Client: What surface of the target does the binder cover?

Consultant: Mainly a helix and the loop after it, plus nearby strand residues, on a DUF2922 domain-containing protein from Bacillus piscicola. Every structure and outcome here is a computed prediction, with no experiment behind it.

Client: The target sequence is MPEKTLEMRFVNEEKRIVTIRLPSPKENITSQEVSAAMDELLTHSVFSGSASVLASKEGARIVSRAVDPIPLS

The starting antibody Fv is VH: EVQLVESGGGLVQPGGSLRLSCAASGYTFGAPGINWVRQAPGKGLEWMGWIMYVLDFYIYADSVKGRFTFSLDTSKSTAYLQMNSLRAEDTAVYYCARLKHKEKSAYWGQGTLVTVSS VL: DIQMTQSPSSLSASVGDRVTITCKASQNISKKLAWYQQKPGKAPKALIYSSNKLFSGVPYRFSGSGSGTDFTLTISSLQPEDFATYYCQQYQSEPSTFGQGTKVEIK

Folding the sequences together gives this model.
């Protein structure tokens, strides 16, 4: 049962990469859904802080982590 | 022919509750967020919040946080606004809106009136 | 919260006039500004997003400009159907906020 994280990468107005991580994304999330969601995040500056605003999409990925325990006698 | 239709408005007493609906048609229901905006009689527009179900994002304006709850039923392509602990100052026409800047498109419902009065 | 201040509050103009409405933000909002038109008893209609980009179907007599804190909506040749109240909206920071509106009356 791999643990999954959606990573959404953006370029901000200072030309720096900003990654937003969403643990346990919905099953079967599509690239079209992720791209549309990232466009909405660019429209809404919910992630503004002391850094400049998000300017563009850089990329996205699903990161899976699987742990196979080794039994010890 | 994208359409948004609000419903569920009416007269309610202070302290009461009401649930508004925003039914969407004419497009595949997807990631785009739904904005809720209200307008008190004779006043300007007030943004109340935004929801995007794909990422489970909910942003509420401070004026309604804790009293109003957004939800979504994707099987019905319908967004809901649950309003609790209503006050006279919540009297307004309530709109839902979907804005897609990259497609140069914007959709507003016709609005539904909520009157909070004794 | 970012305050949006529109000027003027109201104006009267003749058909064919050039009309200019301004909107000032209390903080830098880059180009994250939209303009809306609202006629009495109707829902708002979106005109402009990103300061200067028209939504589909909006007549070319409408234009926008500005970045940072100072923004302008211009109607190059006012038509009788342009009688309405106009609102600006910033969507740079939550909560998103609207200006108080500018009522345009046709003489």
């Amino acid at each position: 049962m791999p643990e999954k994280t959606l990573e959404m990468r953006f370029v901000n107005e200072e030309k720096r990469i900003v990654t937003i991580r969403l643990p346990s994304p919905k099953e079967n999330i599509t690239s079209q859904e992720v791209s549309a969601a990232m466009d909405e995040l660019l429209t809404h500056s919910v992630f503004s802080g002391s850094a400049s605003v998000l300017a563009s999409k850089e990329g996205a990925r699903i990161v899976s982590r699987a742990v196979d325990p080794i039994p010890l006698s | 022919e994208v359409q948004l239709v609000e419903s569920g408005g009416g007269l309610v007493q202070p302290g009461g509750s009401l649930r508004l609906s925003c039914a969407a048609s004419g497009y595949t229901f997807g990631a785009p967020g739904i904005n809720w905006v209200r307008q008190a009689p004779g006043k300007g527009l007030e943004w109340m919040g935004w929801i995007m179900y794909v990422l489970d994002f909910y942003i509420y304006a401070d004026s309604v946080k804790g009293r109003f709850t957004f939800s979504l039923d994707t099987s019905k392509s319908t967004a809901y606004l649950q309003m609790n602990s209503l006050r006279a100052e919540d009297t307004a026409v309530y709109y839902c809106a979907r804005l897609k800047h990259k497609e140069k498109s914007a959709y507003w419902g016709q609005g539904t009136l909520v009157t909070v009065s004794s | 919260d970012i305050q949006m201040t529109q000027s003027p509050s109201s104006l009267s103009a003749s058909v064919g006039d050039r009309v200019t409405i301004t909107c000032k933000a209390s903080q830098n909002i880059s180009k994250k500004l939209a303009w809306y038109q609202q006629k009495p008893g109707k829902a708002p209609k979106a005109l402009i997003y990103s300061s200067n980009k028209l939504f589909s179907g909006v007549p070319y007599r409408f234009s926008g400009s500005g970045s940072g804190t100072d923004f302008t909506l211009t109607i190059s040749s006012l038509q009788p159907e342009d009688f309405a109240t106009y609102y600006c909206q910033q969507y740079q920071s939550e909560p998103s906020t609207f200006g108080q509106g500018t009522k345009v009356e046709i003489k």

I number each chain sequentially, marking heavy and light residues H: and L: and leaving target residues bare. What comes of H:Ala31→Gly, L:Tyr91→Phe and L:Glu94→Asp?

Consultant: The start has no reliable placement, so its contacts are unknown. This variant is predicted to bind about as well, and the start remains the current lead. L:Phe91 rests against His44, while the other two make no lasting contact.

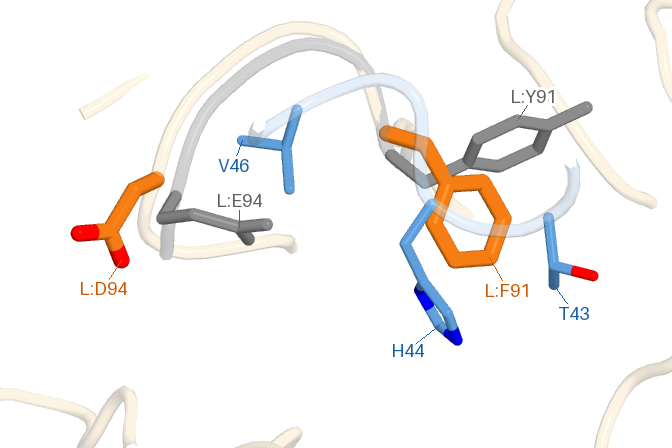
L:Tyr91→Phe and L:Glu94→Asp near Thr43, His44 and Val46, with old side chains gray, new ones orange and target residues blue. These views use one predicted model apiece and draw its polar contacts as dashes; only those that persist from model to model count as bonds in the text.

Client: And H:Leu55→Arg with L:Ser93→Leu?

Consultant: That pair is predicted to bind worse than the start. Neither design settles into a clear position, so contacts cannot explain it.

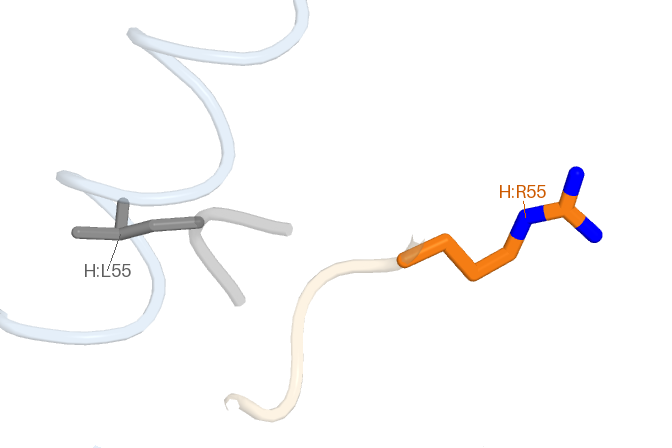
H:Leu55→Arg, with no target residue close enough to draw.

Client: What about H:Val54→Asp and L:Lys32→Val?

Consultant: Predicted binding is again worse, with no dependable structure to interpret.

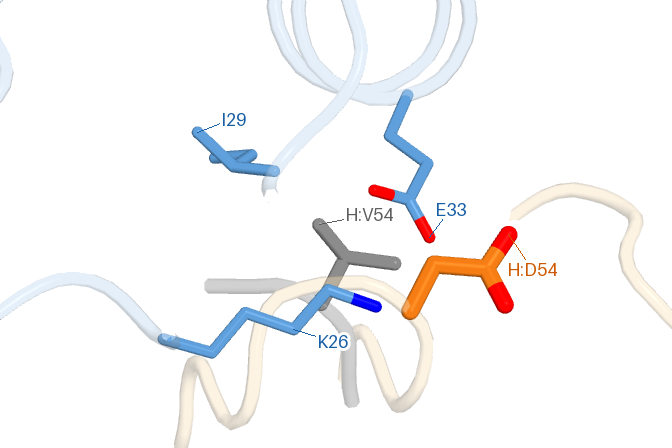
H:Val54→Asp near Lys26, Ile29 and Glu33.

Client: How do H:Met52→Leu and L:Glu94→Gln fare?

Consultant: This variant is predicted to bind better and becomes the current lead. H:Leu52 lies against Ala37, Glu40 and Leu41, and L:Gln94 hydrogen-bonds to the Val46 backbone. Leucine may fit the helix more snugly, and shedding a charge may ease the approach to the loop, but either swap could be responsible.

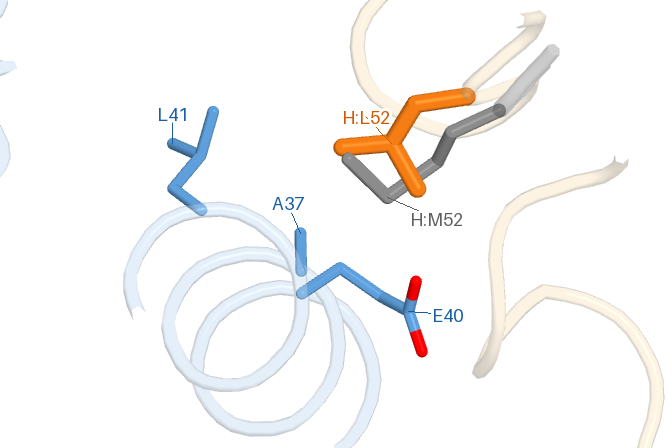
H:Met52→Leu beside Ala37, Glu40 and Leu41.

Client: From there, H:Phe57→Tyr, H:Leu99→Met and L:Tyr91→His?

Consultant: H:Phe57 grazes Leu22, H:Leu99 leans on His44, and L:Tyr91 meets Thr43 while sharing a backbone hydrogen bond with Ser45. Predicted binding hardly changes, so the current lead stays. H:Tyr57 reaches Leu41 and Val46, and L:His91 keeps the Ser45 bond and adds one to the Thr43 backbone. H:Met99 only brushes Glu40, so gains and losses may cancel.

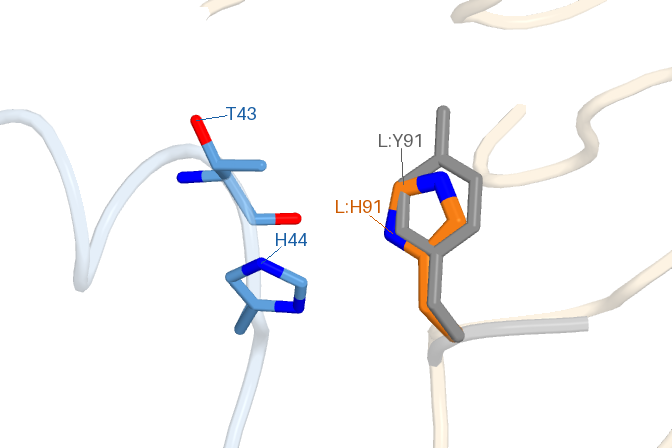
L:Tyr91→His beside Thr43 and His44.

Client: What of H:Ala31→Leu, H:Asn35→Phe and H:Leu99→Ile?

Consultant: H:Ala31 skims Ala36 and Glu40, while His44 is touched lightly by H:Asn35 and more fully by H:Leu99. The variant is predicted to bind similarly and is not kept. H:Phe35 takes over against His44 as H:Ile99 merely grazes Glu40, perhaps an even trade. H:Leu31 finds no steady partner, and L:Lys32 gains a hydrogen bond to Ser45.

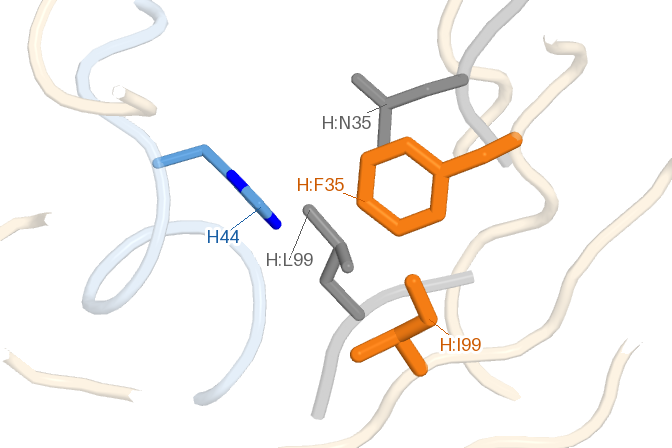
H:Leu99→Ile and H:Asn35→Phe around His44.

Client: And H:Gly33→Ser with H:Phe57→Ser?

Consultant: The H:Gly33 backbone hydrogen-bonds to Glu40, and H:Phe57 just reaches Leu22. Worse binding is predicted, with no reliable placement. Losing a hydrophobic side chain at H:57 is one possible cause.

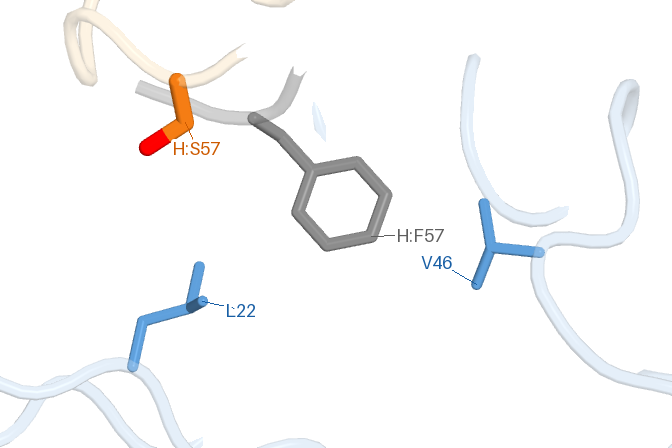
H:Phe57→Ser near Leu22 and Val46.

Client: How about H:Ala31→Leu, H:Val54→Ile, H:Phe57→Asn and H:Leu99→Phe?

Consultant: H:Val54 nestles among Lys26, Ile29 and Glu33, and the others sit as described. This combination is predicted to bind worse. Its position is uncertain, and although H:57 again turns polar, four swaps make blame hard to assign.

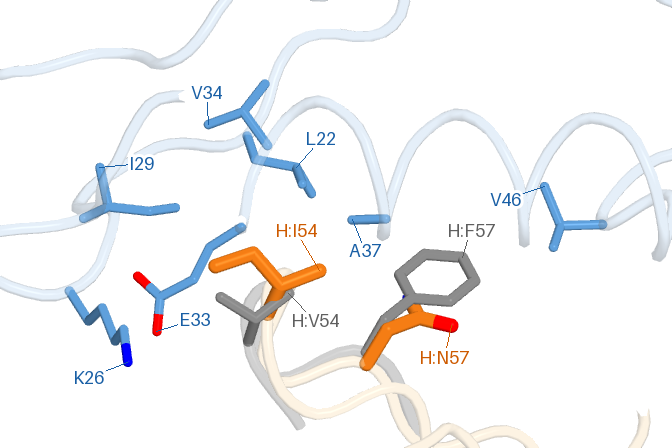
H:Val54→Ile and H:Phe57→Asn near Leu22, Lys26, Ile29, Glu33 and Val46.

Client: What happens with H:Pro32→Lys and H:Gly33→Pro?

Consultant: Both old residues meet Glu40, H:Pro32 faintly and H:Gly33 through its backbone bond. The prediction is worse binding, without a clear docking position. Proline has no backbone NH to donate, which could cost that bond.

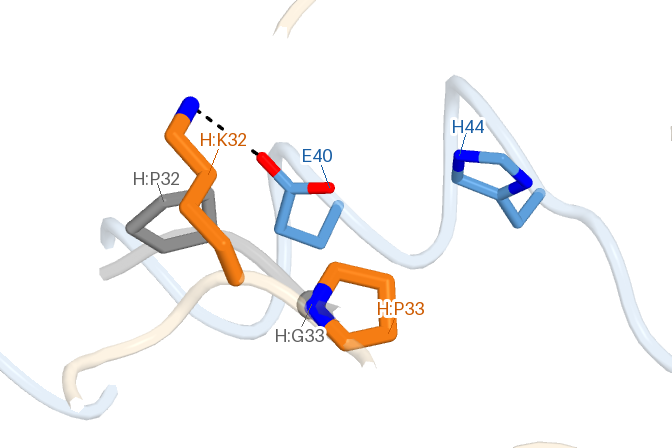
H:Gly33→Pro and H:Pro32→Lys near Glu40 and His44.

Client: And H:Ala31→Thr, H:Val54→Ala, H:Leu55→Glu and H:Phe57→Tyr?

Consultant: H:Leu55 sits on Met8, Leu22 and Ala37, with the other three placed as before. This variant is predicted to bind far worse. No trustworthy contacts emerge, but a charge facing that greasy patch is a plausible liability, as is shrinking H:54.

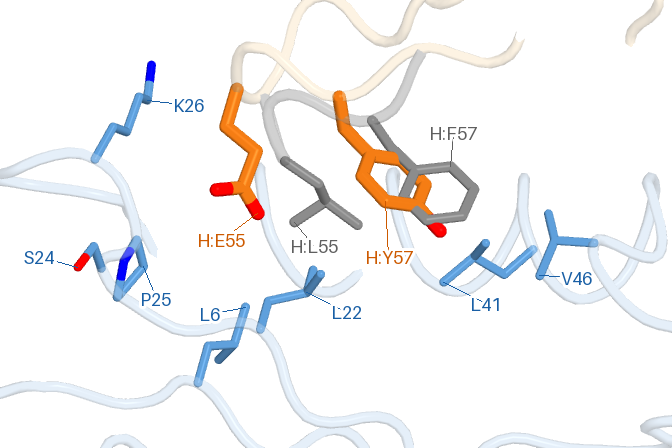
H:Phe57→Tyr and H:Leu55→Glu near Leu6, Leu22, Lys26, Leu41 and Val46.

Client: What about H:Phe57→Leu with L:Lys32→Arg?

Consultant: H:Phe57 has its faint Leu22 contact, and L:Lys32 hydrogen-bonds to the Leu42 backbone. The pair is predicted to bind better, and both swaps carry forward. L:Arg32 bonds to the backbones of Leu42 and Leu54 and lies against Val53, while H:Leu57 brushes Leu41. Elsewhere, H:Ala31 settles onto Glu33, Ala36 and Ala37, and H:Trp50 leaves Leu41. Arginine's broad, donor-rich tip may help by bridging helix and loop, though its effect is not isolated.

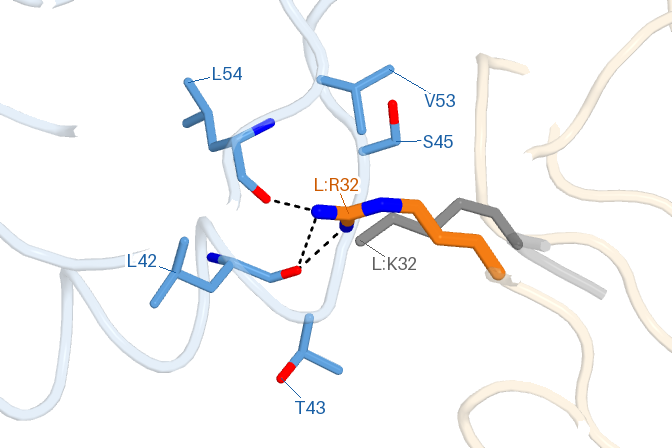
L:Lys32→Arg among Leu42, Thr43, Ser45, Val53 and Leu54.

Client: How do H:Phe29→Ile and L:Gln92→Phe compare?

Consultant: H:Phe29 has no stable target contact, and the L:Gln92 backbone bonds to Ser45. Predicted binding is about level, leaving the current lead unchanged. H:Ile29 also lacks a partner. L:Phe92 keeps the bond and covers Ser50 and Val53, but L:Tyr91 loses Thr43, possibly offsetting that gain.

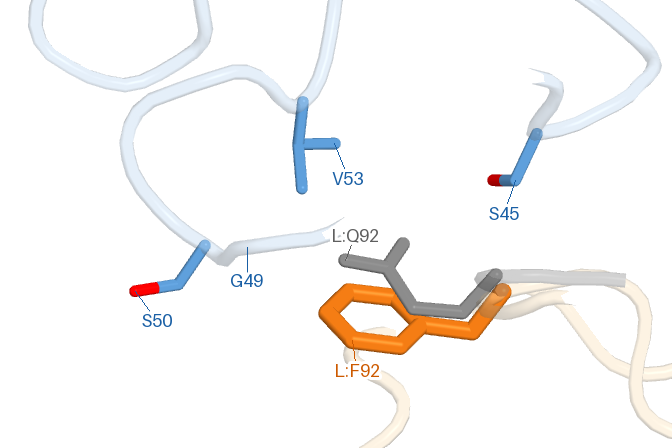
L:Gln92→Phe beside Ser45, Gly49, Ser50 and Val53.

Client: And H:Gly33→Arg with H:Trp50→Asn?

Consultant: H:Gly33 bonds to Glu40, and H:Trp50 lies across His44 and Val46. Far worse binding is predicted, with no settled placement. Arginine may crowd the helix, and asparagine probably cannot replace tryptophan's broad face.

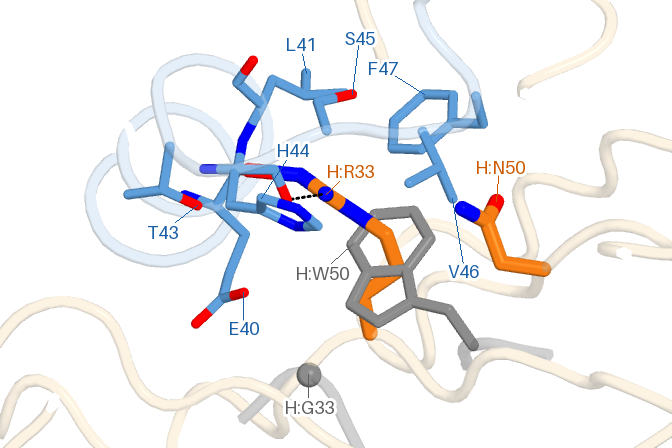
H:Gly33→Arg and H:Trp50→Asn near Glu40, Leu41, His44 and Val46.

Client: What of H:Pro32→Ala, H:Gly33→Val and L:Gln92→Tyr?

Consultant: H:Pro32 skims Glu40, while the backbones of H:Gly33 and L:Gln92 bond to Glu40 and Ser45 respectively. This variant is predicted to bind far better and becomes the current lead. H:Val33 keeps its bond and presses against Glu40 and His44, H:Ala32 still skims Glu40, and L:Tyr92 trades the Ser45 bond for contact with Val53.

H:Asn35 now hydrogen-bonds to His44, and L:Gln94 meets Ser45 and pairs backbones with Phe47. H:Ala31 loses Glu33 and Ala37, and H:Leu52 loses Glu40. Valine plausibly fills a gap left by glycine, but the three swaps share the result.

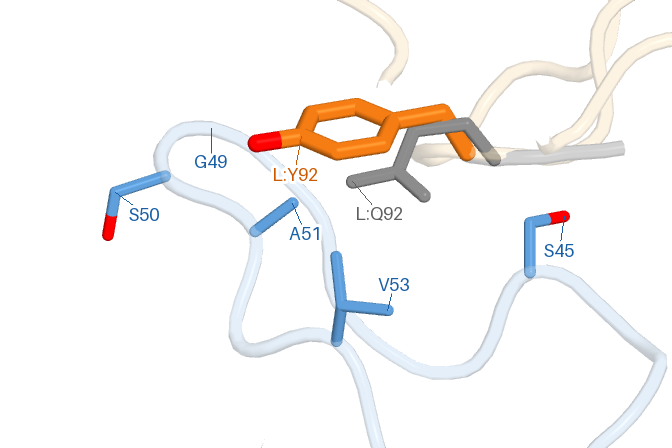
L:Gln92→Tyr beside Ser45, Gly49, Ser50, Ala51 and Val53.

Client: How about H:Ala31→Val, H:His101→Tyr, L:Ser30→Tyr and L:Ser96→Tyr?

Consultant: H:Ala31 lightly touches the helix, H:His101 rests on Thr43, L:Ser30 hydrogen-bonds to Glu13, and L:Ser96 grazes Ser45. Better binding is predicted, and all four are kept. H:Val31 sits on Glu33 and Ala36, H:Tyr101 spans Thr43 and His44, L:Tyr30 meets Val53, and L:Tyr96 bonds to the Ser45 backbone.

L:Tyr92 regains the Ser45 bond, and L:Ser93 bonds to the Gly49 backbone. H:Asn35 loses its His44 bond, L:Tyr91 its Thr43 contact and L:Gln94 its Ser45 contact. On balance, the larger side chains probably fill the interface more fully.

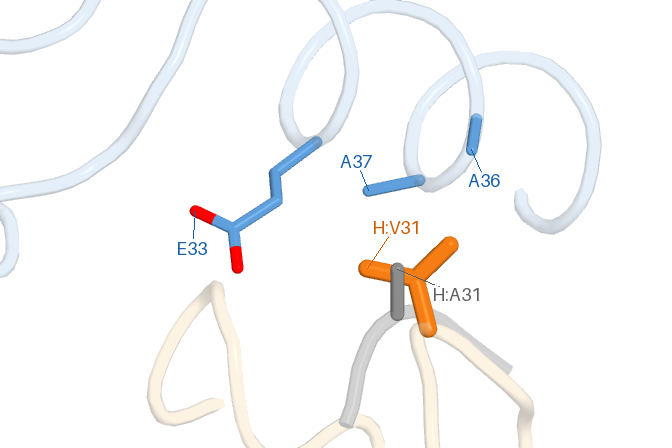
H:Ala31→Val beside Glu33, Ala36 and Ala37.

Client: Which design comes out best overall?

Consultant: This last one, which has a confidently modelled interface and is predicted to bind far better than the start. Its sequence is VH: EVQLVESGGGLVQPGGSLRLSCAASGYTFGVAVINWVRQAPGKGLEWMGWILYVLDLYIYADSVKGRFTFSLDTSKSTAYLQMNSLRAEDTAVYYCARLKYKEKSAYWGQGTLVTVSS VL: DIQMTQSPSSLSASVGDRVTITCKASQNIYKRLAWYQQKPGKAPKALIYSSNKLFSGVPYRFSGSGSGTDFTLTISSLQPEDFATYYCQQYYSQPYTFGQGTKVEIK

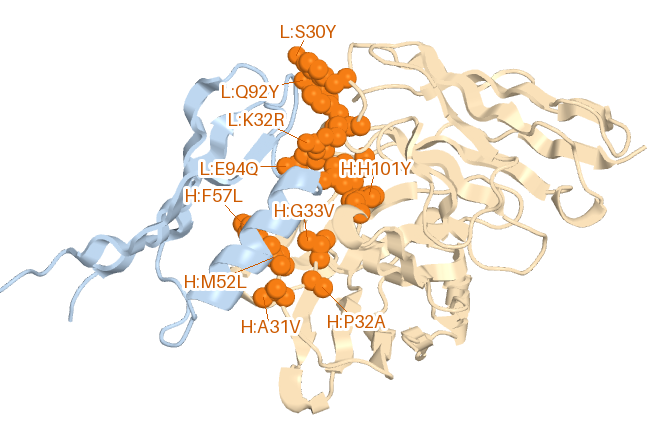
The final complex, with the target pale blue, the binder pale orange and side chains that differ from the start as orange spheres.

Client: So what does this target want from a binder?

Consultant: The predictions favor compact hydrophobic side chains along the helix and the neighbouring Met8 and Leu22 patch: valine at H:31, H:33 and H:54, and leucine at H:52, H:55 and H:57. Aromatics at H:50 and H:101 flank His44, while H:Asp56 and H:Lys102 form salt bridges with Lys26 and Asp39.

Along the loop, they favor backbone hydrogen bonding from L:Arg32, L:Ser93, L:Gln94 and L:Tyr96, with tyrosines at L:30 and L:92 against Val53. Since every swap comes in company, the cautions are inferences: avoid charges at H:54 and H:55, small polar residues at H:57, proline or arginine at H:33, and losing the ring at H:50.